# Reading a nanobody interface on an EthD domain protein

The nanobody covered a helical surface of an EthD domain-containing protein from Sphingomonadales, where methionines, leucines and alanines lay among polar and acidic side chains. Every structure and binding outcome here was predicted by computation, and none was measured.

Target sequence: MQIKVIYCLTRKEGISRDSFQTYWRGRHAGLVKERAEAIGMVRYVQSHSYDTAMNGAMAAARGGLDGYDGVMEGWWDSEEQAMAALTSPEGQKAMADLLDDEGEFIDFARSPIFMTHEHVIC

Starting nanobody: QVQLQESGGGLVQAGGSLRLSCAASGSISGAFWNGWYRQAPGKQRELVAVIMGDMTSYADSVKGRFTISRDNAKNTVYLQMDSLRPEDTAVYYCNAFVLGRKAENYWGQGTQVTVSS

A model of the two together, with the target as the first chain:
Amino acid sequence: MQIKVIYCLTRKEGISRDSFQTYWRGRHAGLVKERAEAIGMVRYVQSHSYDTAMNGAMAAARGGLDGYDGVMEGWWDSEEQAMAALTSPEGQKAMADLLDDEGEFIDFARSPIFMTHEHVIC
Amino acid sequence: QVQLQESGGGLVQAGGSLRLSCAASGSISGAFWNGWYRQAPGKQRELVAVIMGDMTSYADSVKGRFTISRDNAKNTVYLQMDSLRPEDTAVYYCNAFVLGRKAENYWGQGTQVTVSS
Repeated sequence: MQIKVIYCLTRKEGISRDSFQTYWRGRHAGLVKERAEAIGMVRYVQSHSYDTAMNGAMAAARGGLDGYDGVMEGWWDSEEQAMAALTSPEGQKAMADLLDDEGEFIDFARSPIFMTHEHVIC
Repeated sequence: QVQLQESGGGLVQAGGSLRLSCAASGSISGAFWNGWYRQAPGKQRELVAVIMGDMTSYADSVKGRFTISRDNAKNTVYLQMDSLRPEDTAVYYCNAFVLGRKAENYWGQGTQVTVSS
């Protein structure tokens, strides 16, 4: 069964959203391209938050939380394929490199990351 | 910081069984995955078994004979080794891969397993 990681990103204090998104799409995305095969990730998508009155309205309608600066999604073909890649020497190194780079722009404490099963409804 | 201590190694006849234990200081459940490696004389250290969440994986040479398990309440990782063969003779190392502020491997001191024919 295909699995997907979702990473809801909050930028580090002292960084503008523009600087965060520029780094994420530039430097970090480049590193992901170089390391994706080693961690076995078969698809990677960045969703960059933007300012719109719709954000406030949707949140207000639900009494909801502040939004994130973006959402990352990563896919593997299966848990078994992910485990094989991530536990390899190459996968371990790639995870270390990616985690180090995340520390440059992501507030880890405010950025939830979790595994999901994707169900296409429409 | 995680400290790991292996126990349960020793001398056993071929076909016999051993159970290795790896007691951890600090939370073993906080590790991204736990593993057992082994190193025979003159060879490189090789991954034998790994447990990640509810998933396990094994080297082809030990599949069906070895079982990794984890007891979070006892903060301990186990390797049950059945149907042992002389080629299983090695120093066995417990390992934890932790994704804290950095990705880090922690290793135990190793325990000798010797399988006689």

Numbering runs sequentially along each chain rather than by an antibody scheme. In the starting model, the binder's CDR2 loop rested on target E79, E80, M83 and T87. CDR1 met target L86, T87, Q92 and M95, while CDR3 reached target Q92, M95, A96 and L99. Each mutant was built on the running best and compared with it.

## 1. G100R

In the computational screen, G100R was predicted to strengthen binding. The CDR3 glycine had only grazed target L99, and the arginine found no lasting partner, so direct contacts did not explain the gain. A positive charge near target D100 and E104 may have helped, as may a stiffer loop. This mutant became the running best.

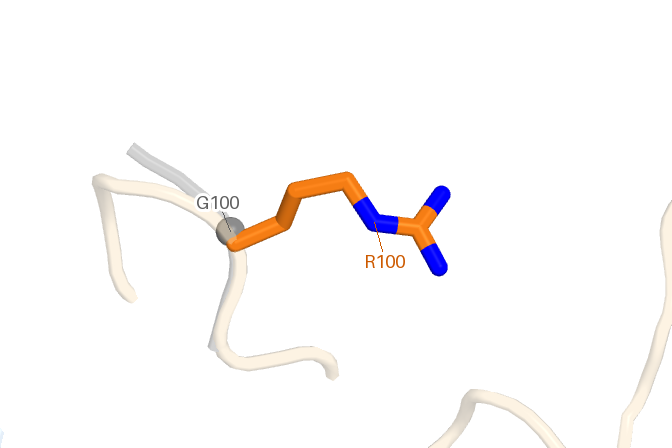
G100R, with the old residue in gray and the new in orange; target residues, blue in these close-ups, are too distant to be drawn here. Dashes in these pictures mark polar contacts in a single prediction; the discussion ignores those that don't recur across predictions.

## 2. M55V

With M55V, the modelled binder held the target far less firmly. The CDR2 methionine had lain against target E79, E80 and M83. Valine kept E79 and M83 but missed E80, and binder F32 lost target L86. A short side chain that branches beside the backbone probably fitted this helix poorly. The swap was dropped.

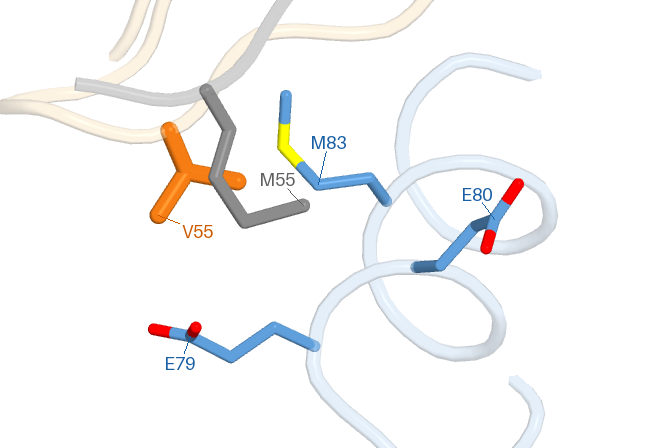
M55V beside target E79, E80 and M83.

## 3. F32L+K102L

For a binder carrying F32L+K102L, affinity was expected to fall sharply. In CDR1, F32 had spanned target L86 and M95, whereas leucine reached only M95. In CDR3, K102 had brushed target L99 and D100, and its replacement made no stable contact. Binder L99 gained target M95, evidently without compensating. The lost ring, the lost charge or both could have been responsible, and neither swap was kept.

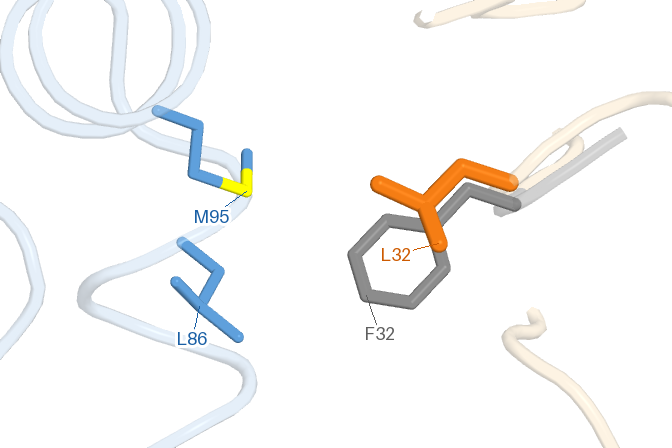
F32L beside target L86 and M95.

## 4. N105R

N105R was predicted to leave binding essentially unchanged. At this CDR3 position, asparagine and arginine each hydrogen-bonded to target Q92, although binder F97 lost target M95 in the mutant. The longer, charged side chain apparently added little to a bond that the small amide already supplied. N105 stayed.

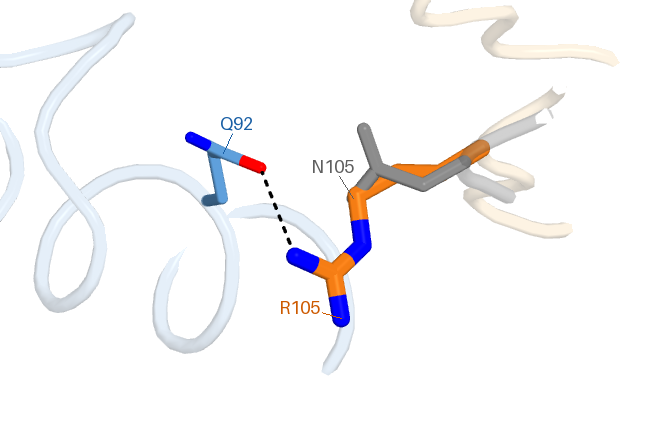
N105R beside target Q92.

## 5. W33F+V98F

With W33F+V98F, the binder was computed to hold the target more firmly. In the running best, W33 of CDR1 had touched target L86, T87, Q92 and M95, and the smaller phenylalanine kept T87 and Q92. Position 98 in CDR3 had no steady partner before or after.

The surrounding interface shifted. Framework K63 formed a salt bridge to target E80, and binder L99 settled against target M95 and A96. Meanwhile, binder F32 lost target L86, and binder A103 lost target A96. A better overall seating may explain the gain, though neither swap could be credited alone. Both were carried forward.

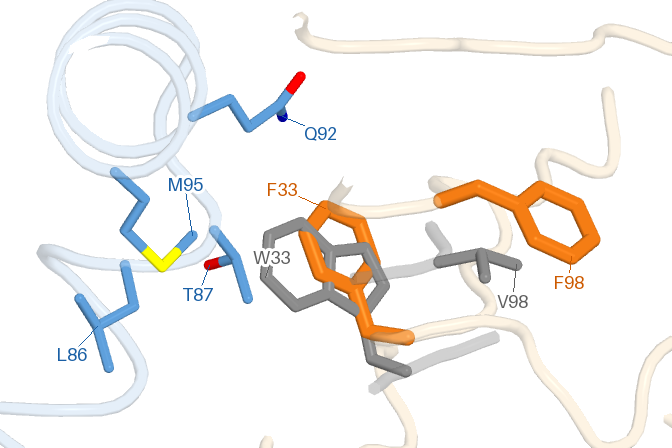
W33F+V98F with target L86, T87, Q92 and M95.

## 6. S29A+M55L

With S29A+M55L in place, predicted affinity held roughly steady. Neither residue at CDR1 position 29 engaged the target. Leucine at 55 preserved the contacts that methionine now made, with target E79 and M83, although the bridge from binder K63 to target E80 disappeared. Leucine reaches farther than valine, which may be why it was tolerated. The running best stood.

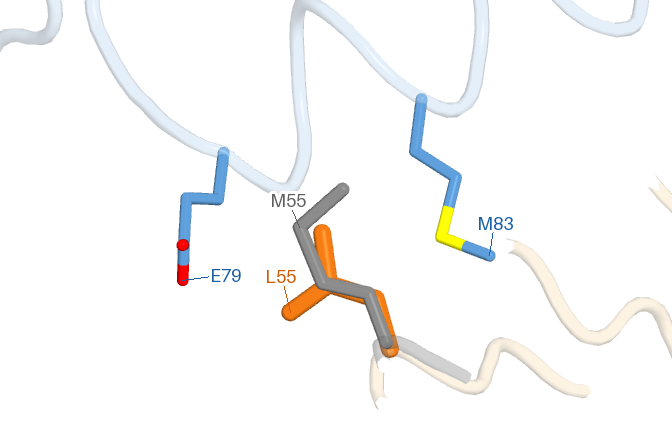
M55L beside target E79 and M83.

## 7. F32L

In the screen, F32L alone was predicted to weaken binding greatly. Leucine still touched target M95, as phenylalanine had, but other contacts gave way: binder K63 with target E80, binder L99 with target A96, and the hydrogen bond from binder R101 to the backbone of target D100. Binder A103 regained target A96.

This mutant isolated a swap from mutant 3 and suggested that the ring helped position the whole binder in a way that leucine could not. F32 was retained.

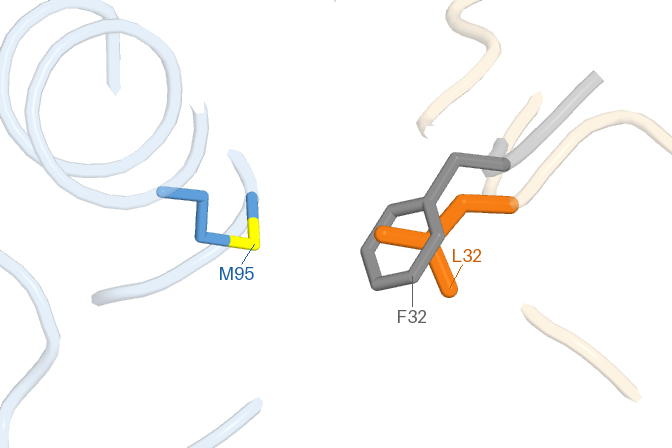
F32L beside target M95.

## 8. S57H

With S57H, the modelled binder held the target about as firmly as before. The CDR2 serine had touched target M83, and histidine extended that contact to A84. The added surface apparently brought little net benefit, perhaps because burying a polar ring has its own cost. The running best did not change.

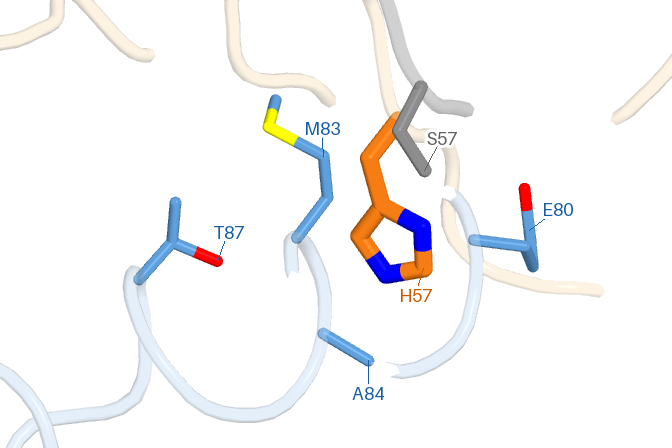
S57H with target E80, M83, A84 and T87.

## 9. R100Y

For a binder carrying R100Y, affinity was expected to fall steeply. Arginine had only skimmed target A96 and L99, and tyrosine made no lasting contact. Binder F32, M55 and R101 gained target L86, E80 and F108, respectively. However, the K63 salt bridge and R101's hydrogen bond to the target backbone were lost, and binder L99 left target A96.

Arginine had now outperformed both glycine and tyrosine with little direct contact, which pointed to an effect of charge or loop shape. R100 stayed.

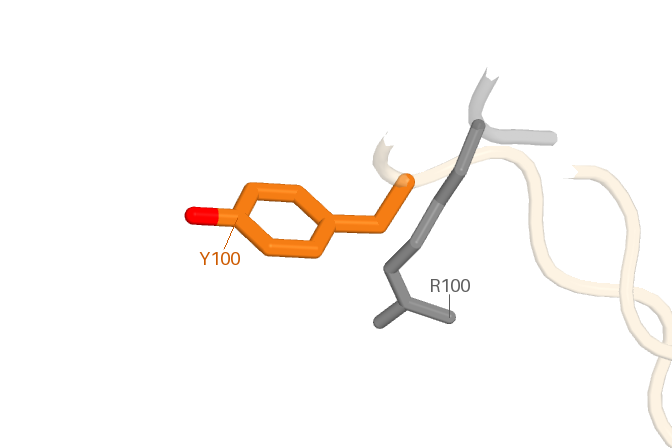
R100Y, with the old binder laid onto the new pose and no target residue near enough to draw.

## 10. F32I+M52W

F32I+M52W was predicted to weaken binding severely. In CDR2, tryptophan widened methionine's contact with target M83 to include L86 and T87, while isoleucine at 32 lost hold of target M95. Contacts elsewhere shifted just as in mutant 7. That resemblance made the missing F32 ring a plausible cause, but the bulky tryptophan could also have displaced the binder. Both swaps were discarded.

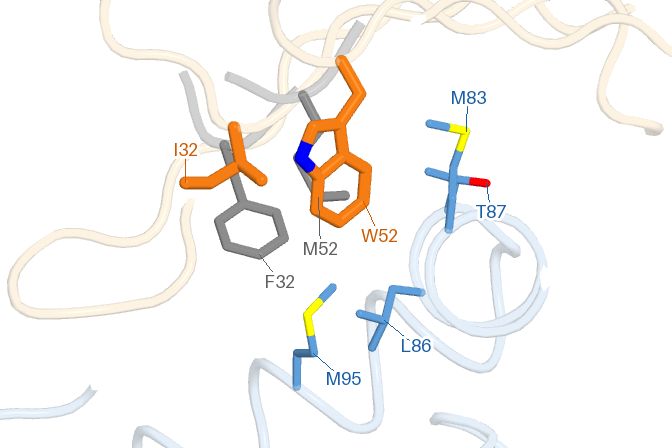
F32I+M52W with target M83, L86, T87 and M95.

## 11. F33T+F97Q

With F33T+F97Q, the binder was predicted to hold the target much less firmly. Binder F33 had rested on target T87 and Q92, and F97 of CDR3 on target Q92 and M95. The mutant could not be placed reliably, so its contacts were unknown. Trading two central rings for polar side chains probably removed important nonpolar surface. Both phenylalanines stayed.

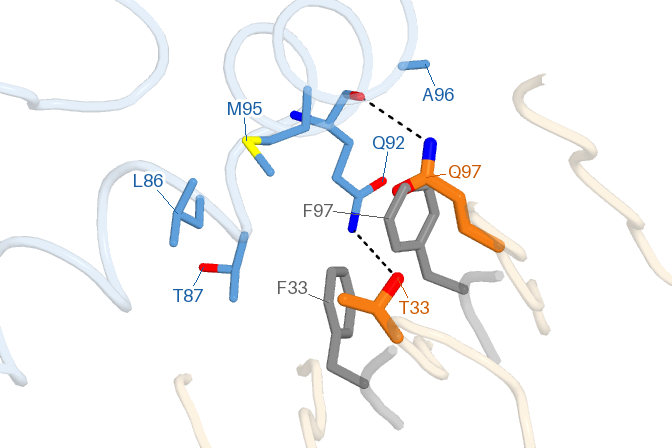
F33T+F97Q with target L86, T87, Q92, M95 and A96.

## 12. R101G

Once the binder carried R101G, its computed affinity fell sharply. This CDR3 arginine had lain along target L99, D100 and G103, hydrogen-bonded to the D100 backbone, and formed salt bridges with D100 and E104. Glycine merely grazed target L99 and F108.

Binder F32 and A103 regained target L86 and A96, respectively, while binder K63 and L99 lost target E80 and A96. Arginine's long stem and positive tip seemed to anchor the loop at this acidic end of the helix. The swap was rejected.

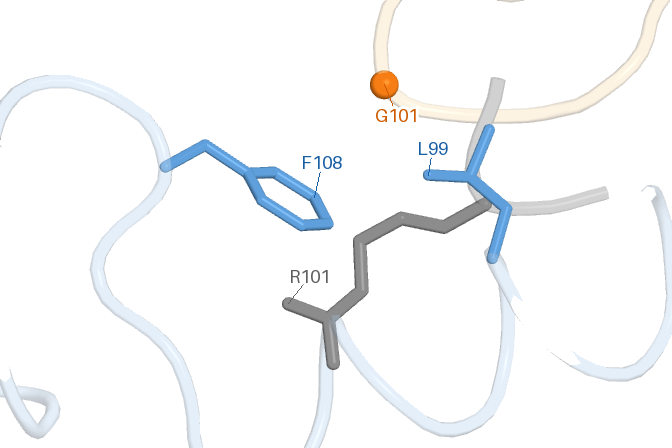
R101G with target L99 and F108, the old binder laid onto the new pose.

## 13. F33I+S57G

In the screen, F33I+S57G was predicted to weaken binding greatly. Isoleucine at 33 kept target T87 but lost Q92, and glycine at 57 left only a faint contact with target M83. Binder M52 gained target L86, and the other shifts matched mutant 7. Lost aromatic surface or a more flexible CDR2 could have unsettled the fit. Neither swap was kept.

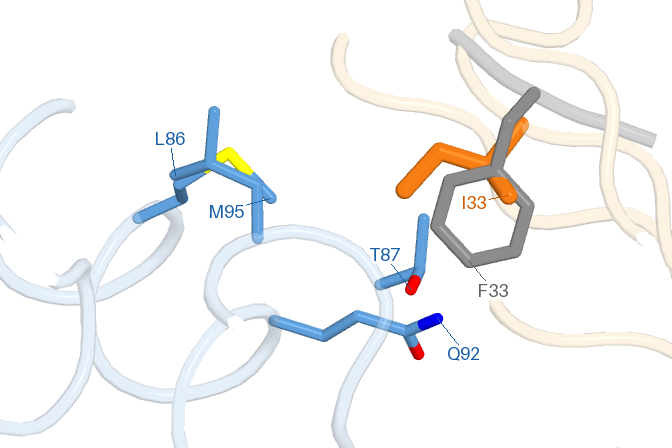
F33I with target L86, T87, Q92 and M95.

## 14. R101H

With R101H, the modelled binder held the target less firmly. Histidine leaned on target F108 and gave up arginine's contacts, including the salt bridges to target D100 and E104. The remaining interface shifted as it had with glycine. The ring's contact may explain the milder loss, but a shorter, mostly neutral side chain appeared ill-suited to the acidic patch. R101 stayed.

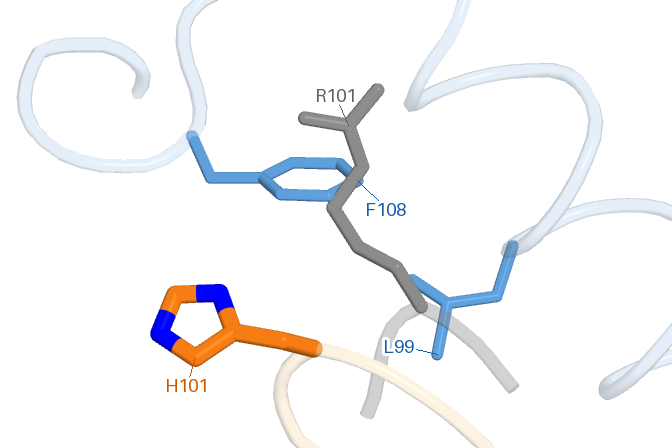
R101H with target L99 and F108, the old binder laid onto the new pose.

## 15. S29A+N34L+M55L+S57H

For a binder carrying S29A+N34L+M55L+S57H, affinity was expected to rise. CDR1 positions 29 and 34 had no stable target contact before or after. Binder L55 kept target E79 and M83, and H57 added target A84 to M83. Binder F33, though not itself swapped, left target Q92 and gained the nonpolar M83, L86 and M95.

S29A+M55L and S57H had each been roughly neutral, leaving N34L as the new ingredient. It may have repositioned the neighbouring ring, but it was never tested alone, and the swaps may have acted together. All four entered the running best.

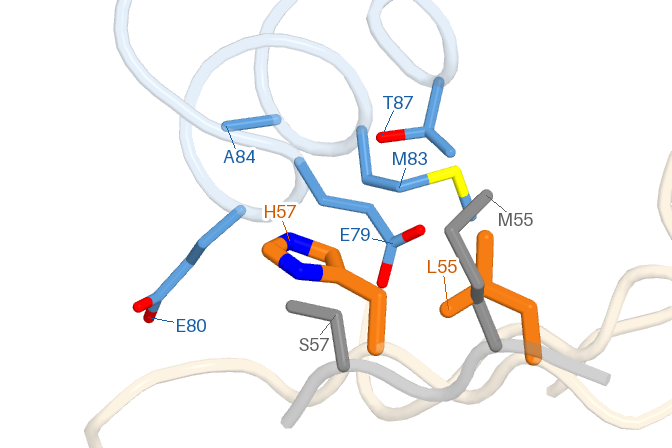
M55L+S57H with target E79, E80, M83, A84 and T87.

## 16. F97Y+R101K+A103S+N105V

F97Y+R101K+A103S+N105V was predicted to weaken binding severely. In CDR3, F97 had touched target Q92 and M95, and R101 had bridged target D100 and E104. Binder A103 had skimmed target Q92 and A96, while N105 had hydrogen-bonded to Q92.

No trustworthy arrangement emerged for this mutant, so new contacts could not explain the loss. Valine's side chain cannot hydrogen-bond, lysine lacks arginine's broad tip, and the other swaps added hydroxyls near nonpolar surface. Any of these might have contributed, and none was kept.

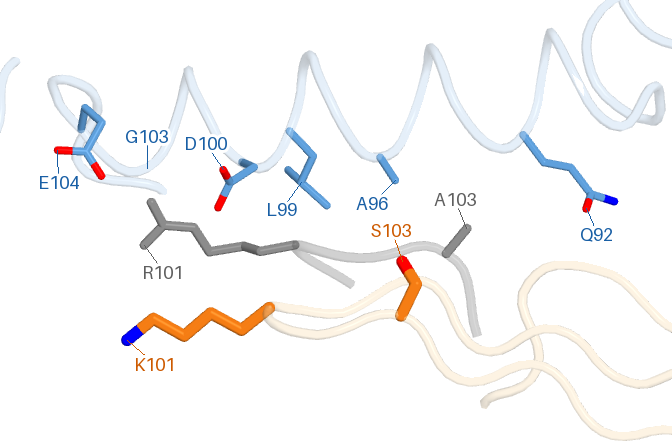
R101K+A103S with target Q92, A96, L99, D100, G103 and E104, the mutant laid onto the earlier design's pose.

## The resulting design

Mutant 15 was the overall best and was predicted to bind far better than the starting nanobody. It carried S29A+W33F+N34L+M55L+S57H+V98F+G100R.

Final sequence: QVQLQESGGGLVQAGGSLRLSCAASGSIAGAFFLGWYRQAPGKQRELVAVIMGDLTHYADSVKGRFTISRDNAKNTVYLQMDSLRPEDTAVYYCNAFFLRRKAENYWGQGTQVTVSS

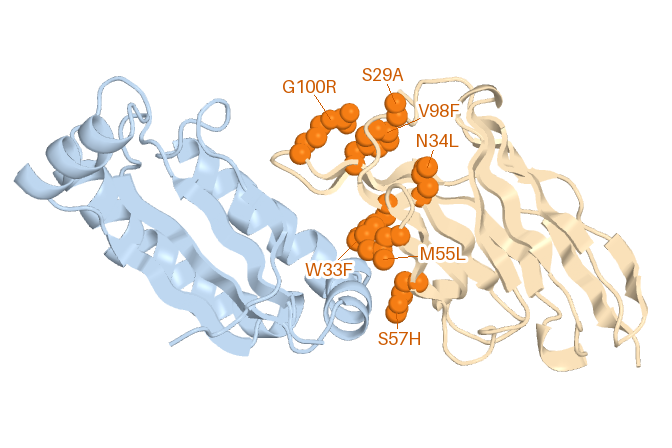
The final complex, with the target in pale blue, the binder in pale orange and side chains that differ from the start as orange spheres.

## What this target wants from a binder

The predictions favored a nonpolar centre with positive charges at its edges. Phenylalanines at binder positions 32, 33 and 97 together covered target M83, L86, T87, Q92 and M95, and binder L99 extended that cover to target A96 and L99. At one edge, binder R101 paired with target D100 and E104. At the other, binder K63 paired with target E80, although binder D60 left a like charge close to that glutamate.

Elsewhere on the binder, the models accepted methionine or leucine at 55, serine or histidine at 57, and asparagine or arginine at 105 as a hydrogen-bond partner for target Q92. They preferred arginine at 100 despite its sparse contacts. L34 and F98 belonged to favorable combinations, but their individual value remained unresolved.

The predictions disfavored giving up the ring at 32 or the arginines at 100 and 101, and shortening 55 to valine. Nonaromatic residues at 33 and 97 also fared poorly, though they were tried only alongside other swaps.